The site on ribosomal silencing factor RsfS, from a Flavobacteriales bacterium, posed a mixed chemical problem. Its strands offered aromatic and aliphatic side chains interspersed with polar and acidic ones, while the surrounding loops exposed both greasy patches and bare backbone. A binder had to cover the nonpolar surface without stranding the polar groups.

The target sequence was MKINKVLKTSEILSSIIIKGMQEVKAKEIVSLDLRNIEVSICDFFIVCHSTSNTHSSAIAESVIEETLLSFKEKPWQKEGLTNGDWILLDYGNVVVHIFQKEIRDYYKIEKLWGDANIEVIKETG

The starting binder, a 113-residue nanobody, was DVQLQASGGGSVQAGGSLRLSCVASQNLFSFAAMGWYRQVPGSQRERVALIMGSLTGYAGSVEGRFTISRDNAKNSIYLQMNNLKPEDSAVYYCRAFAGDSYWGQGTQVTVSS

The two are predicted to dock like this:
């Protein structure tokens, strides 16, 4: 039975996603652990913002490449790539949110999921 | 500000069905979170269903009986409620997660034995 392996899979995937974000200097990376809320749509949101449309695309590409290389996973769905204001990469139990800064400030996703356990990922450098 | 208009409540007998609708006053990103909550007098509002993009989540008490859906062209979400029980009687509120929490005015659902 692989029940314990499945539970740890989303934690490992989250770490790989964060690595992909860090590789291209995504800003203010935050992990929201949603496993503690009663009505949940996934295990984790991994949230960051970019400085430009081009930077948003680079972050998404880096995350997708890192998860494929290190975890053999592709996102189930990718949304928002054309606009770049808010990119969503859906891995099922883990959902990646890449915002341009202005859009992040407007939606305040961390505030609205305030019953989640929040981990701020230390910026490198 | 986002304004939400909820509708579709009513009275039904146990086992019946209702479909709630909620229209948002402005376009939100198609994967911005929205949801349905309910409240009985004297209790806190409880989450019933959430939708974000194609992702959905349900309270255990309604899973299998209720289905949340979204029509982005109409800026609307819906809650299809099947096999209703007296315990489902409540005021139902829709919510949008966009900068702050925006709530619709409630719509009463009453399920009689």
């Amino acid at each position: 039975m692989k029940i314990n392996k499945v539970l740890k899979t989303s934690e490992i995937l989250s770490s790989i996603i964060i690595k992909g974000m860090q590789e291209v200097k995504a800003k203010e990376i935050v992990s929201l652990d949603l496993r503690n809320i009663e009505v949940s749509i996934c295990d984790f949101f991994i949230v960051c913002h970019s400085t430009s449309n081009t930077h948003s695309s680079a972050i998404a590409e880096s995350v997708i490449e890192e998860t494929l290389l290190s975890f053999k996973e592709k996102p189930w769905q990718k949304e928002g790539l054309t606009n770049g204001d808010w990119i969503l990469l859906d891995y099922g139990n883990v959902v990646v949110h890449i915002f341009q800064k202005e859009i992040r400030d407007y939606y305040k996703i961390e505030k609205l999921w305030g019953d989640a356990n929040i981990e701020v990922i230390k910026e490198t450098g | 500000d986002v304004q939400l208009q909820a509708s579709g409540g009513g009275s039904v007998q146990a086992g019946g069905s209702l479909r709630l609708s909620c229209v948002a006053s402005q376009n939100l990103f198609s994967f911005a979170a929205m949801g349905w909550y309910r409240q009985v007098p004297g209790s806190q509002r409880e989450r019933v269903a959430l939708i974000m993009g194609s992702l959905t989540g349900y309270a255990g008490s309604v899973e299998g009986r209720f289905t949340i859906s979204r029509d982005n062209a109409k800026n609307s979400i819906y809650l299809q409620m099947n096999n209703l029980k007296p315990e489902d009687s409540a005021v139902y509120y829709c919510r949008a997660f966009a900068g702050d929490s925006y709530w619709g005015q409630g719509t009463q659902v009453t399920v009689s034995s």

Numbering runs sequentially along each chain, not by an antibody scheme. All structures and binding effects here were computed from modelled interfaces, not measured. Each round modified the reference, the best design up to that point.

## Round 1: L28V, F29Q, F31V

All three substitutions fell in the binder's CDR1. L28 had grazed target Y107, F29 had rested on D85, W86 and Y107 with a backbone hydrogen bond to Y107, and F31 had covered E79, W86 and L88. The variant's predicted affinity increased greatly over the start, and it became the reference.

V28 made no steady contact, and Q29 and V31 only brushed Y107. However, binder S30 now bonded to Y107 through its backbone, and binder S54 gained hydrogen bonds to target E79. Removing bulk may have let the loops settle better, though no single substitution could be credited.

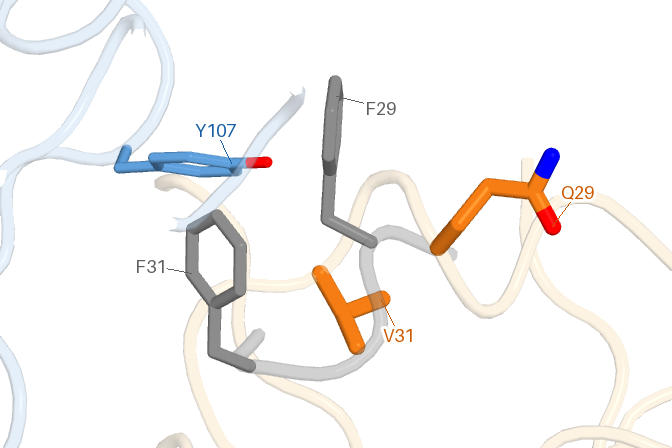
F29Q and F31V near target Y107, with the old binder laid onto the new pose, old side chains gray, new ones orange and target residues blue. Dashes in these pictures mark polar contacts in a single prediction; the text follows the consensus of the predictions, so the two can differ.

## Round 2: A32I, A59E, G99L

Binder A32 had sat against target W86 and Y107, A59 had skimmed E38 and V39, and G99 had shared a backbone hydrogen bond with Y107. The bottom line was much poorer predicted binding.

No reliable pose emerged. An acid near target E38, or a side chain where glycine approached the target backbone, could have been responsible.

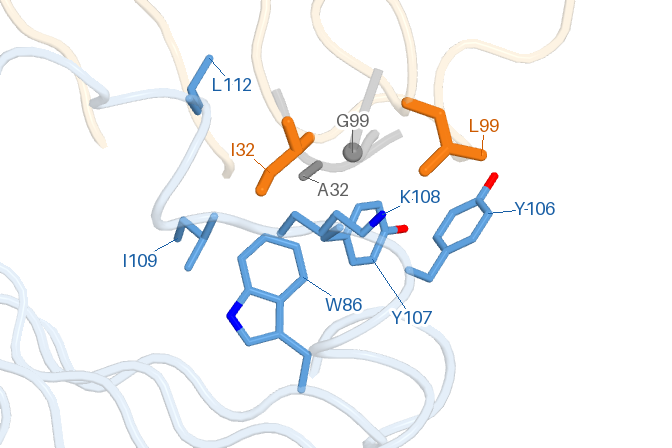
A32I and G99L with target W86, Y106, Y107 and I109.

## Round 3: A32I, G53N, Y58F, R95W

Binder A32 had contacted target W86 and Y107, G53 had lightly touched E79 and L81, Y58 had grazed V39, and R95 had hydrogen-bonded to the L112 backbone. Following these substitutions, the binder was predicted to bind about as strongly as before, and the reference stayed.

I32 additionally reached target F99 and I109, N53 bonded to E79 and met W86 and L88, F58 paired backbones with S40, and W95 lay on L112. Losses, including binder S30's bond to Y107, may have cancelled these gains. A32I alone now seemed an unlikely explanation for round 2.

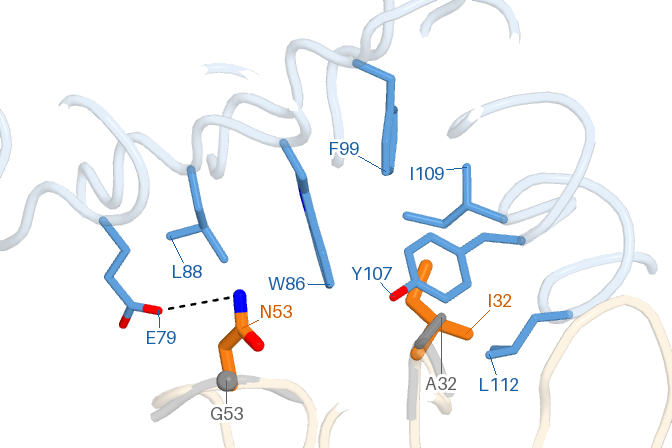
A32I and G53N among target E79, W86, L88, F99, Y107 and I109.

## Round 4: L50P, S54P, F97V

Binder L50 had leaned on target W113, S54 had hydrogen-bonded to Q77 and E79, and F97 had spanned K108, K111 and L112. In silico, the combination lowered affinity sharply.

P50 touched V39 and W113, P54 stayed near Q77 and E79 without bonding, and V97 kept only L112. Proline has neither a hydroxyl nor a backbone NH, and valine lacks a ring's reach, so both losses plausibly contributed.

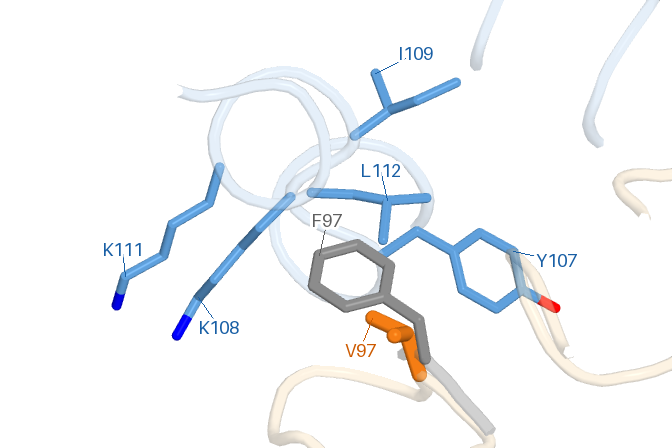
F97V beside target K108, K111 and L112.

## Round 5: G53F

Binder G53, in CDR2, had made only glancing contact with target E79 and L81. Predicted affinity after G53F improved, and this variant became the reference.

The ring lay across target E79, G80, L81, W86 and L88, much of the patch that binder F31 had covered at the start. As the only substitution, it earned the credit, probably by burying nonpolar surface that glycine had left open.

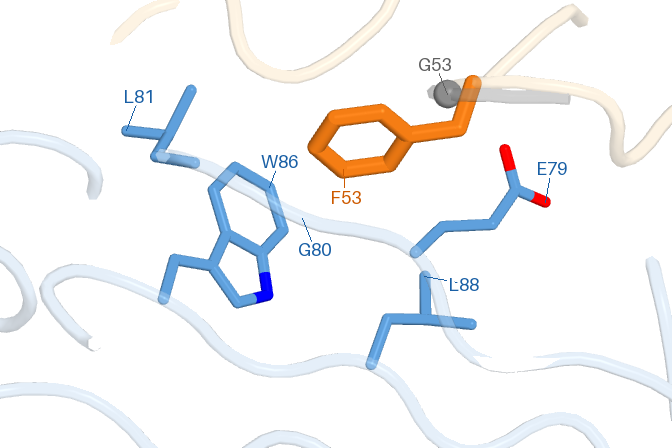
G53F with target E79, G80, L81, W86 and L88.

## Round 6: L55V, Y58R, R95L, F97L

Binder L55 had nestled among target I41, L88, D90 and V95, and Y58 had brushed V39. R95 had bonded to the L112 backbone, and F97 had covered K108, K111 and L112. The variant's computed affinity fell far below that of the reference.

The model could not place it convincingly. Shortening two well-packed side chains while removing a hydrogen-bond donor may have cost too much at once.

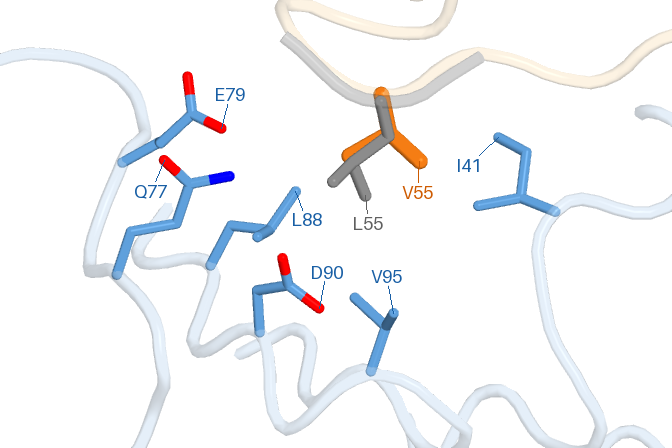
L55V near target I41, L88, D90 and V95, with the variant laid onto the earlier pose.

## Round 7: Q29G, V31F, G57S, F97Y

Binder Q29 had made no lasting contact, V31 had grazed target Y107, G57 had skimmed V39, S40 and I41, and F97 had rested on K108, K111 and L112. The net prediction was improved binding, and all four were carried into the new reference.

G29 and F31 still contributed little contact. S57 settled against V39 and I41 and bonded to the S40 and I41 backbone, while Y97 kept the ring's packing and added bonds to the Y107 and K108 backbone. Binder M52 gained I41 and L88, although binder R47 lost its salt bridge to D115. The two hydroxyls were the likeliest source of the gain, but neither was tested alone.

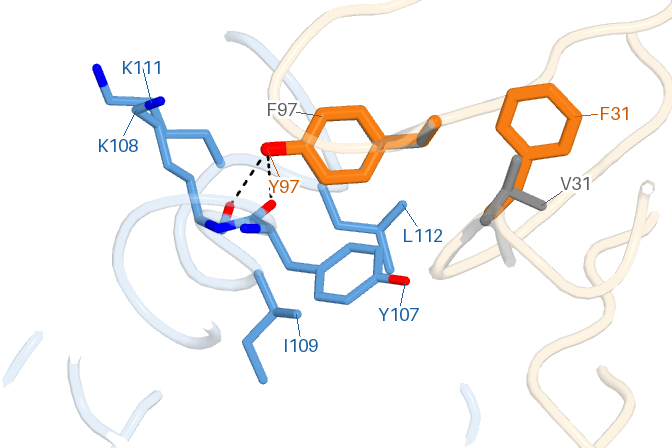
F97Y and V31F near target Y107, K108, K111 and L112.

## Round 8: F53V

Binder F53 had stretched over target E79, G80, L81, W86 and L88. Following F53V, the binder was expected to bind much more weakly.

Valine reached only W86 and L88, and binder M52 lost its contact with L88. A short, branched side chain apparently could not cover the patch as the ring had.

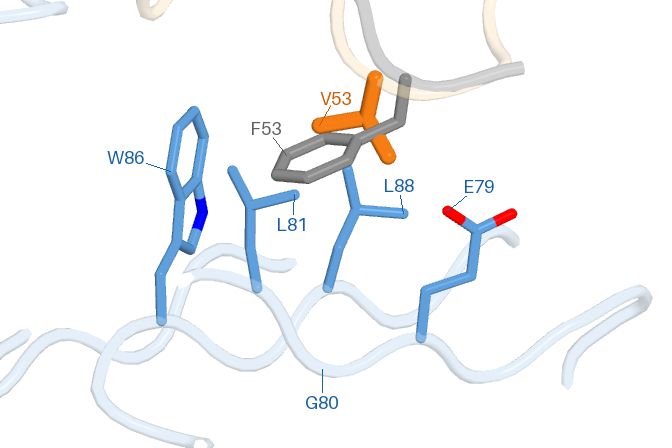
F53V with target E79, G80, L81, W86 and L88.

## Round 9: A32T, F53G, S54G, A98G

Binder A32 had touched target W86 and Y107, F53 had filled the patch around L81 and W86, S54 had bonded to Q77 and E79, and A98 had lain against Y106 and Y107. In silico, these changes caused a large drop in affinity.

No trustworthy pose was found. Reversing round 5 probably hurt, and the other glycines would have removed further contacts and loosened the loops.

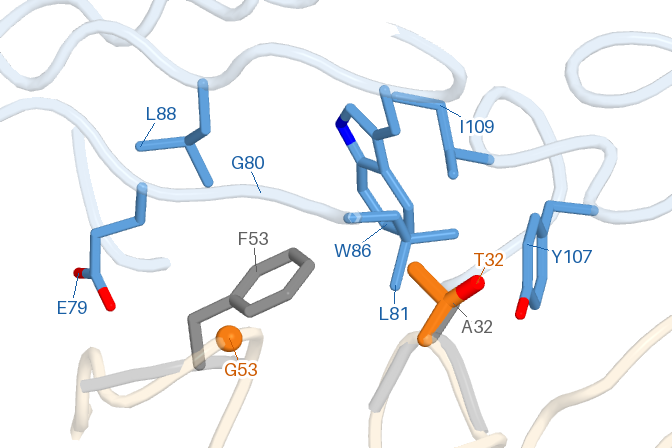
F53G and A32T near target E79, L81, W86, L88 and Y107, with the variant laid onto the earlier pose.

## Round 10: F53I

Binder F53 had bridged from target E79, G80 and L81 to W86 and L88. Modelled affinity after F53I was greatly reduced.

Like valine, isoleucine held W86 and L88 but missed E79 through L81. Hydrophobicity alone seemed insufficient, and the ring's flat shape and reach were probably what mattered.

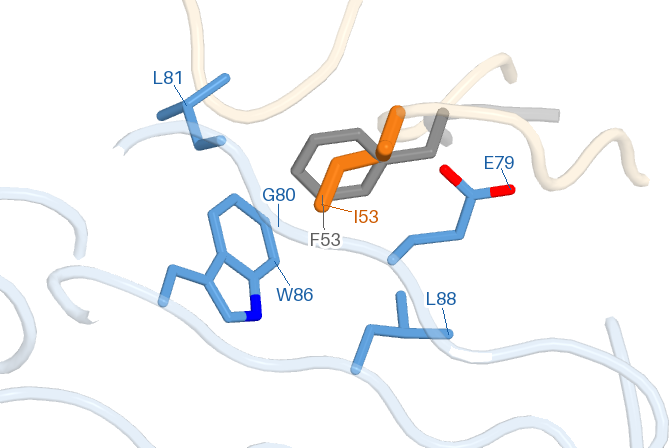
F53I with target E79, G80, L81, W86 and L88.

## Round 11: A98V

The methyl of binder A98, in CDR3, had sat against the target's helical Y106 and Y107. The A98V variant showed a steep decrease in predicted affinity.

Valine touched the same tyrosines, but CDR1 contacts shifted. Binder F31 gained W86 and Y107, while A32 lost both and S30 lost its bond to Y107. The extra bulk may have disturbed a snug fit, though the contacts did not fully explain so large a drop.

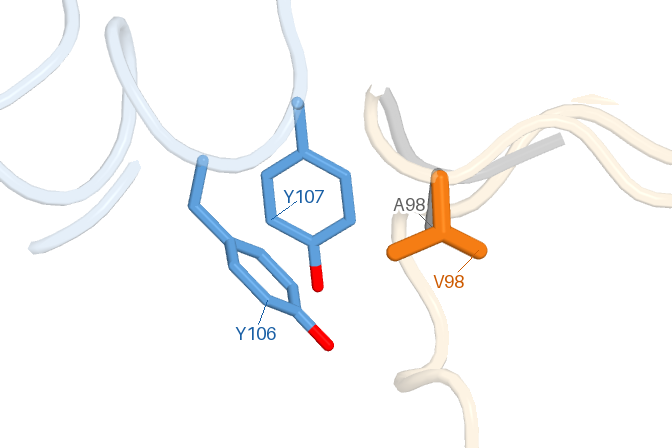
A98V beside target Y106 and Y107.

## Round 12: A33I, S54Y, S57Y

Binder A33 had touched target L112, S54 had bonded to Q77 and E79, and S57 had bonded to the S40 and I41 backbone. The computed verdict was far poorer binding.

The variant had no dependable pose. All three small residues had grown, and tyrosine would probably carry its hydroxyl well past either serine's partners.

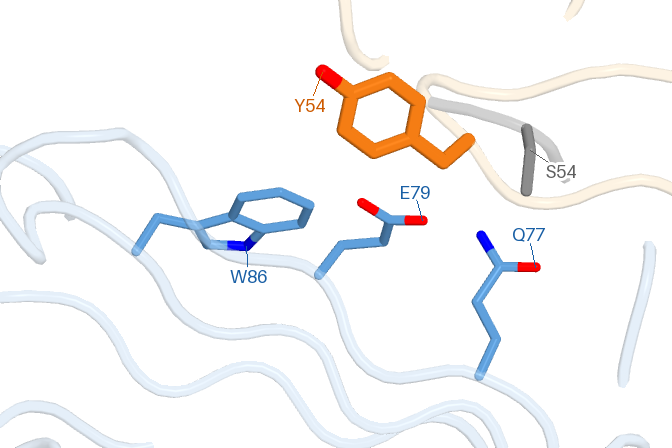
S54Y with target Q77, E79 and W86.

## Round 13: S57Q

Binder S57 had fitted against target V39 and I41 while bonding to the S40 and I41 backbone. With S57Q, the binder was predicted to hold the target far more weakly.

Glutamine still touched I41 but bonded to the V39 backbone instead, and binder R47 lost contacts with E38 and V39. The longer side chain seemed unable to reproduce serine's close approach to this loop.

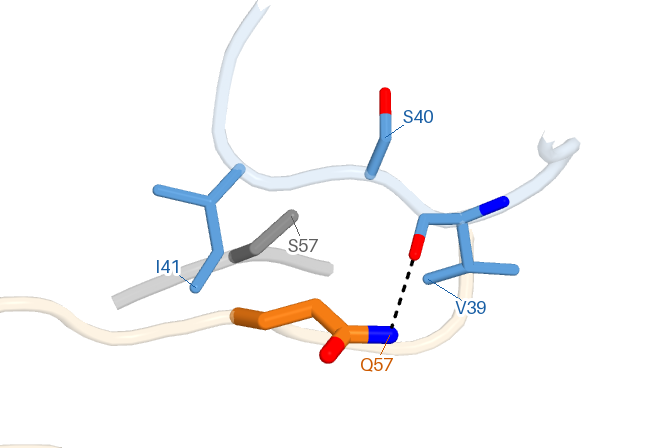
S57Q beside target V39, S40 and I41.

## Round 14: A32R, L50F, S57T

Binder A32 had rested on target W86 and Y107, L50 on I41 and W113, and S57 had hydrogen-bonded to the S40 and I41 backbone. In silico, the trio lowered affinity markedly.

R32 formed a salt bridge with D85 but left Y107, and F50 traded I41 for L112. T57 touched I41 without serine's hydrogen bonds, and binder M52 lost I41. The new ion pair apparently could not offset the poorer fit around that loop.

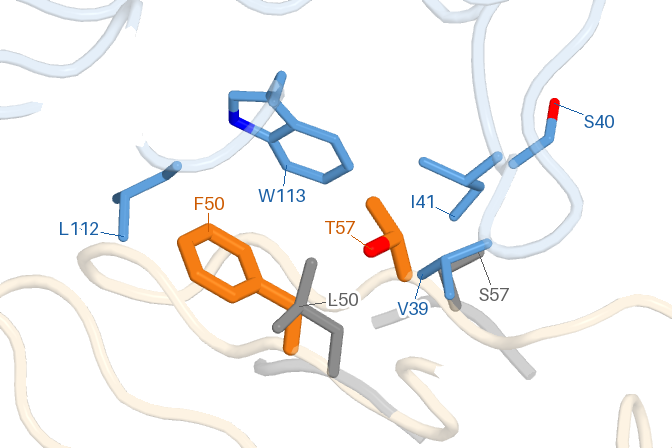
S57T and L50F with target V39, S40, I41, L112 and W113.

## Round 15: F31S, F53Y, S57H, Y97F

Binder F31 had only brushed target Y107, F53 had covered the L81 and W86 patch, and S57 and Y97 had bonded to the backbone at S40 and I41 and at Y107 and K108, respectively. Predicted affinity after these substitutions was severely reduced.

The pose could not be established. Losing both hydroxyls gained in round 7 was a plausible cause, so this said little about tyrosine at position 53.

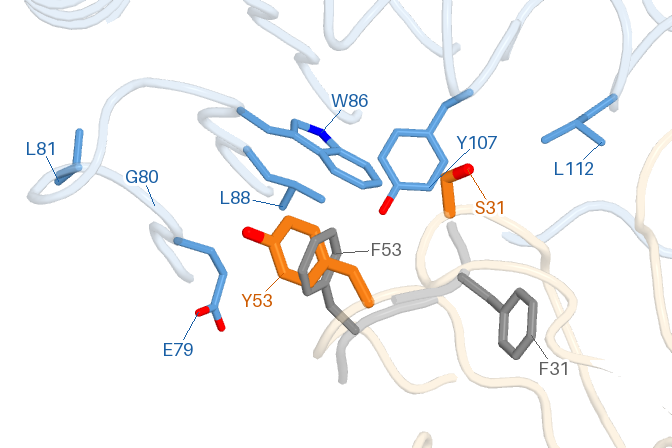
F53Y and F31S near target E79, L81, W86, L88 and Y107.

## Round 16: S30G, S54V, R95G, Y97T

Binder S30 had bonded to target Y107, S54 to Q77 and E79, R95 to the L112 backbone, and Y97 to the Y107 and K108 backbone. This variant's modelled affinity was far lower than the reference's.

The nanobody adopted a different pose. G30 had no steady partner, V54 grazed L81 and Y107, G95 grazed V39, and T97 lay on W113. The lost hydrogen bonds had probably helped fix the orientation.

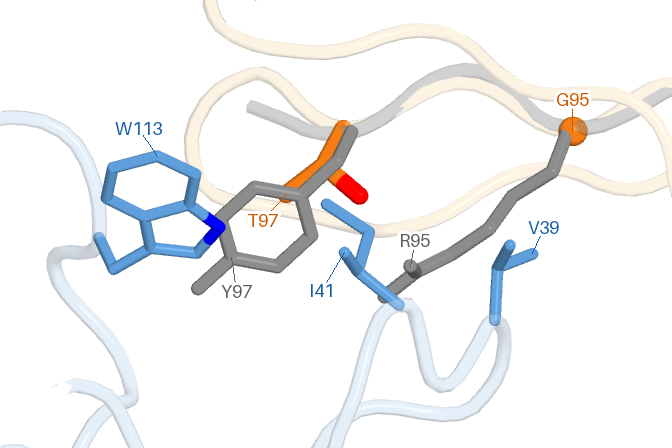
Y97T and R95G with target V39, I41 and W113, the old binder laid onto the new pose.

## Round 17: L50R, Y58R, G99Y

Binder L50 had contacted target I41 and W113, Y58 had skimmed V39, and G99 had paired backbones with Y107. The prediction came out as much poorer binding.

No credible pose resulted. A charge between the nonpolar I41 and W113 would be costly to bury, and tyrosine may have crowded the backbone pairing, but the causes could not be separated.

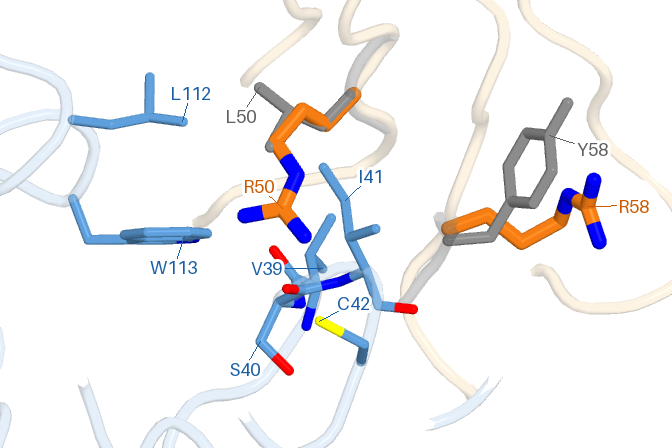
L50R and Y58R near target V39, I41 and W113, with the variant laid onto the earlier pose.

## The final design and what the site favored

The best design was that of round 7, which differed from the start by L28V, F29G, G53F, G57S and F97Y, with F31 restored. Its interface was modelled with confidence, and its predicted affinity was far above the starting binder's.

Its sequence was DVQLQASGGGSVQAGGSLRLSCVASQNVGSFAAMGWYRQVPGSQRERVALIMFSLTSYAGSVEGRFTISRDNAKNSIYLQMNNLKPEDSAVYYCRAYAGDSYWGQGTQVTVSS

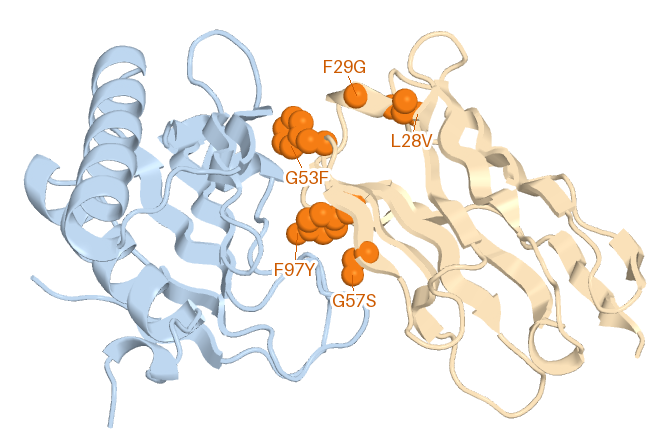
The whole final complex, with the target pale blue, the binder pale orange and side chains that differ from the start as orange spheres.

The predictions favored a nonpolar CDR2 core, with phenylalanine at binder position 53 spanning target E79 through L81, W86 and L88, and with L50, M52 and L55 gathered around target I41. They also favored precisely placed hydroxyls: binder S54 for target Q77 and E79, S57 for the S40 and I41 backbone, and Y97 for the Y107 and K108 backbone, its ring lying along K111 and L112. Binder R47 and R95 added bonds to the target backbone, while the small A98 and G99 sat close against Y107.

The clearest things to avoid, from single substitutions, were valine or isoleucine at binder position 53, a long side chain such as glutamine at 57, and extra bulk at 98. Combined substitutions argued more tentatively against replacing S54 or G99, shrinking the ring at 97, or putting a charge at 50.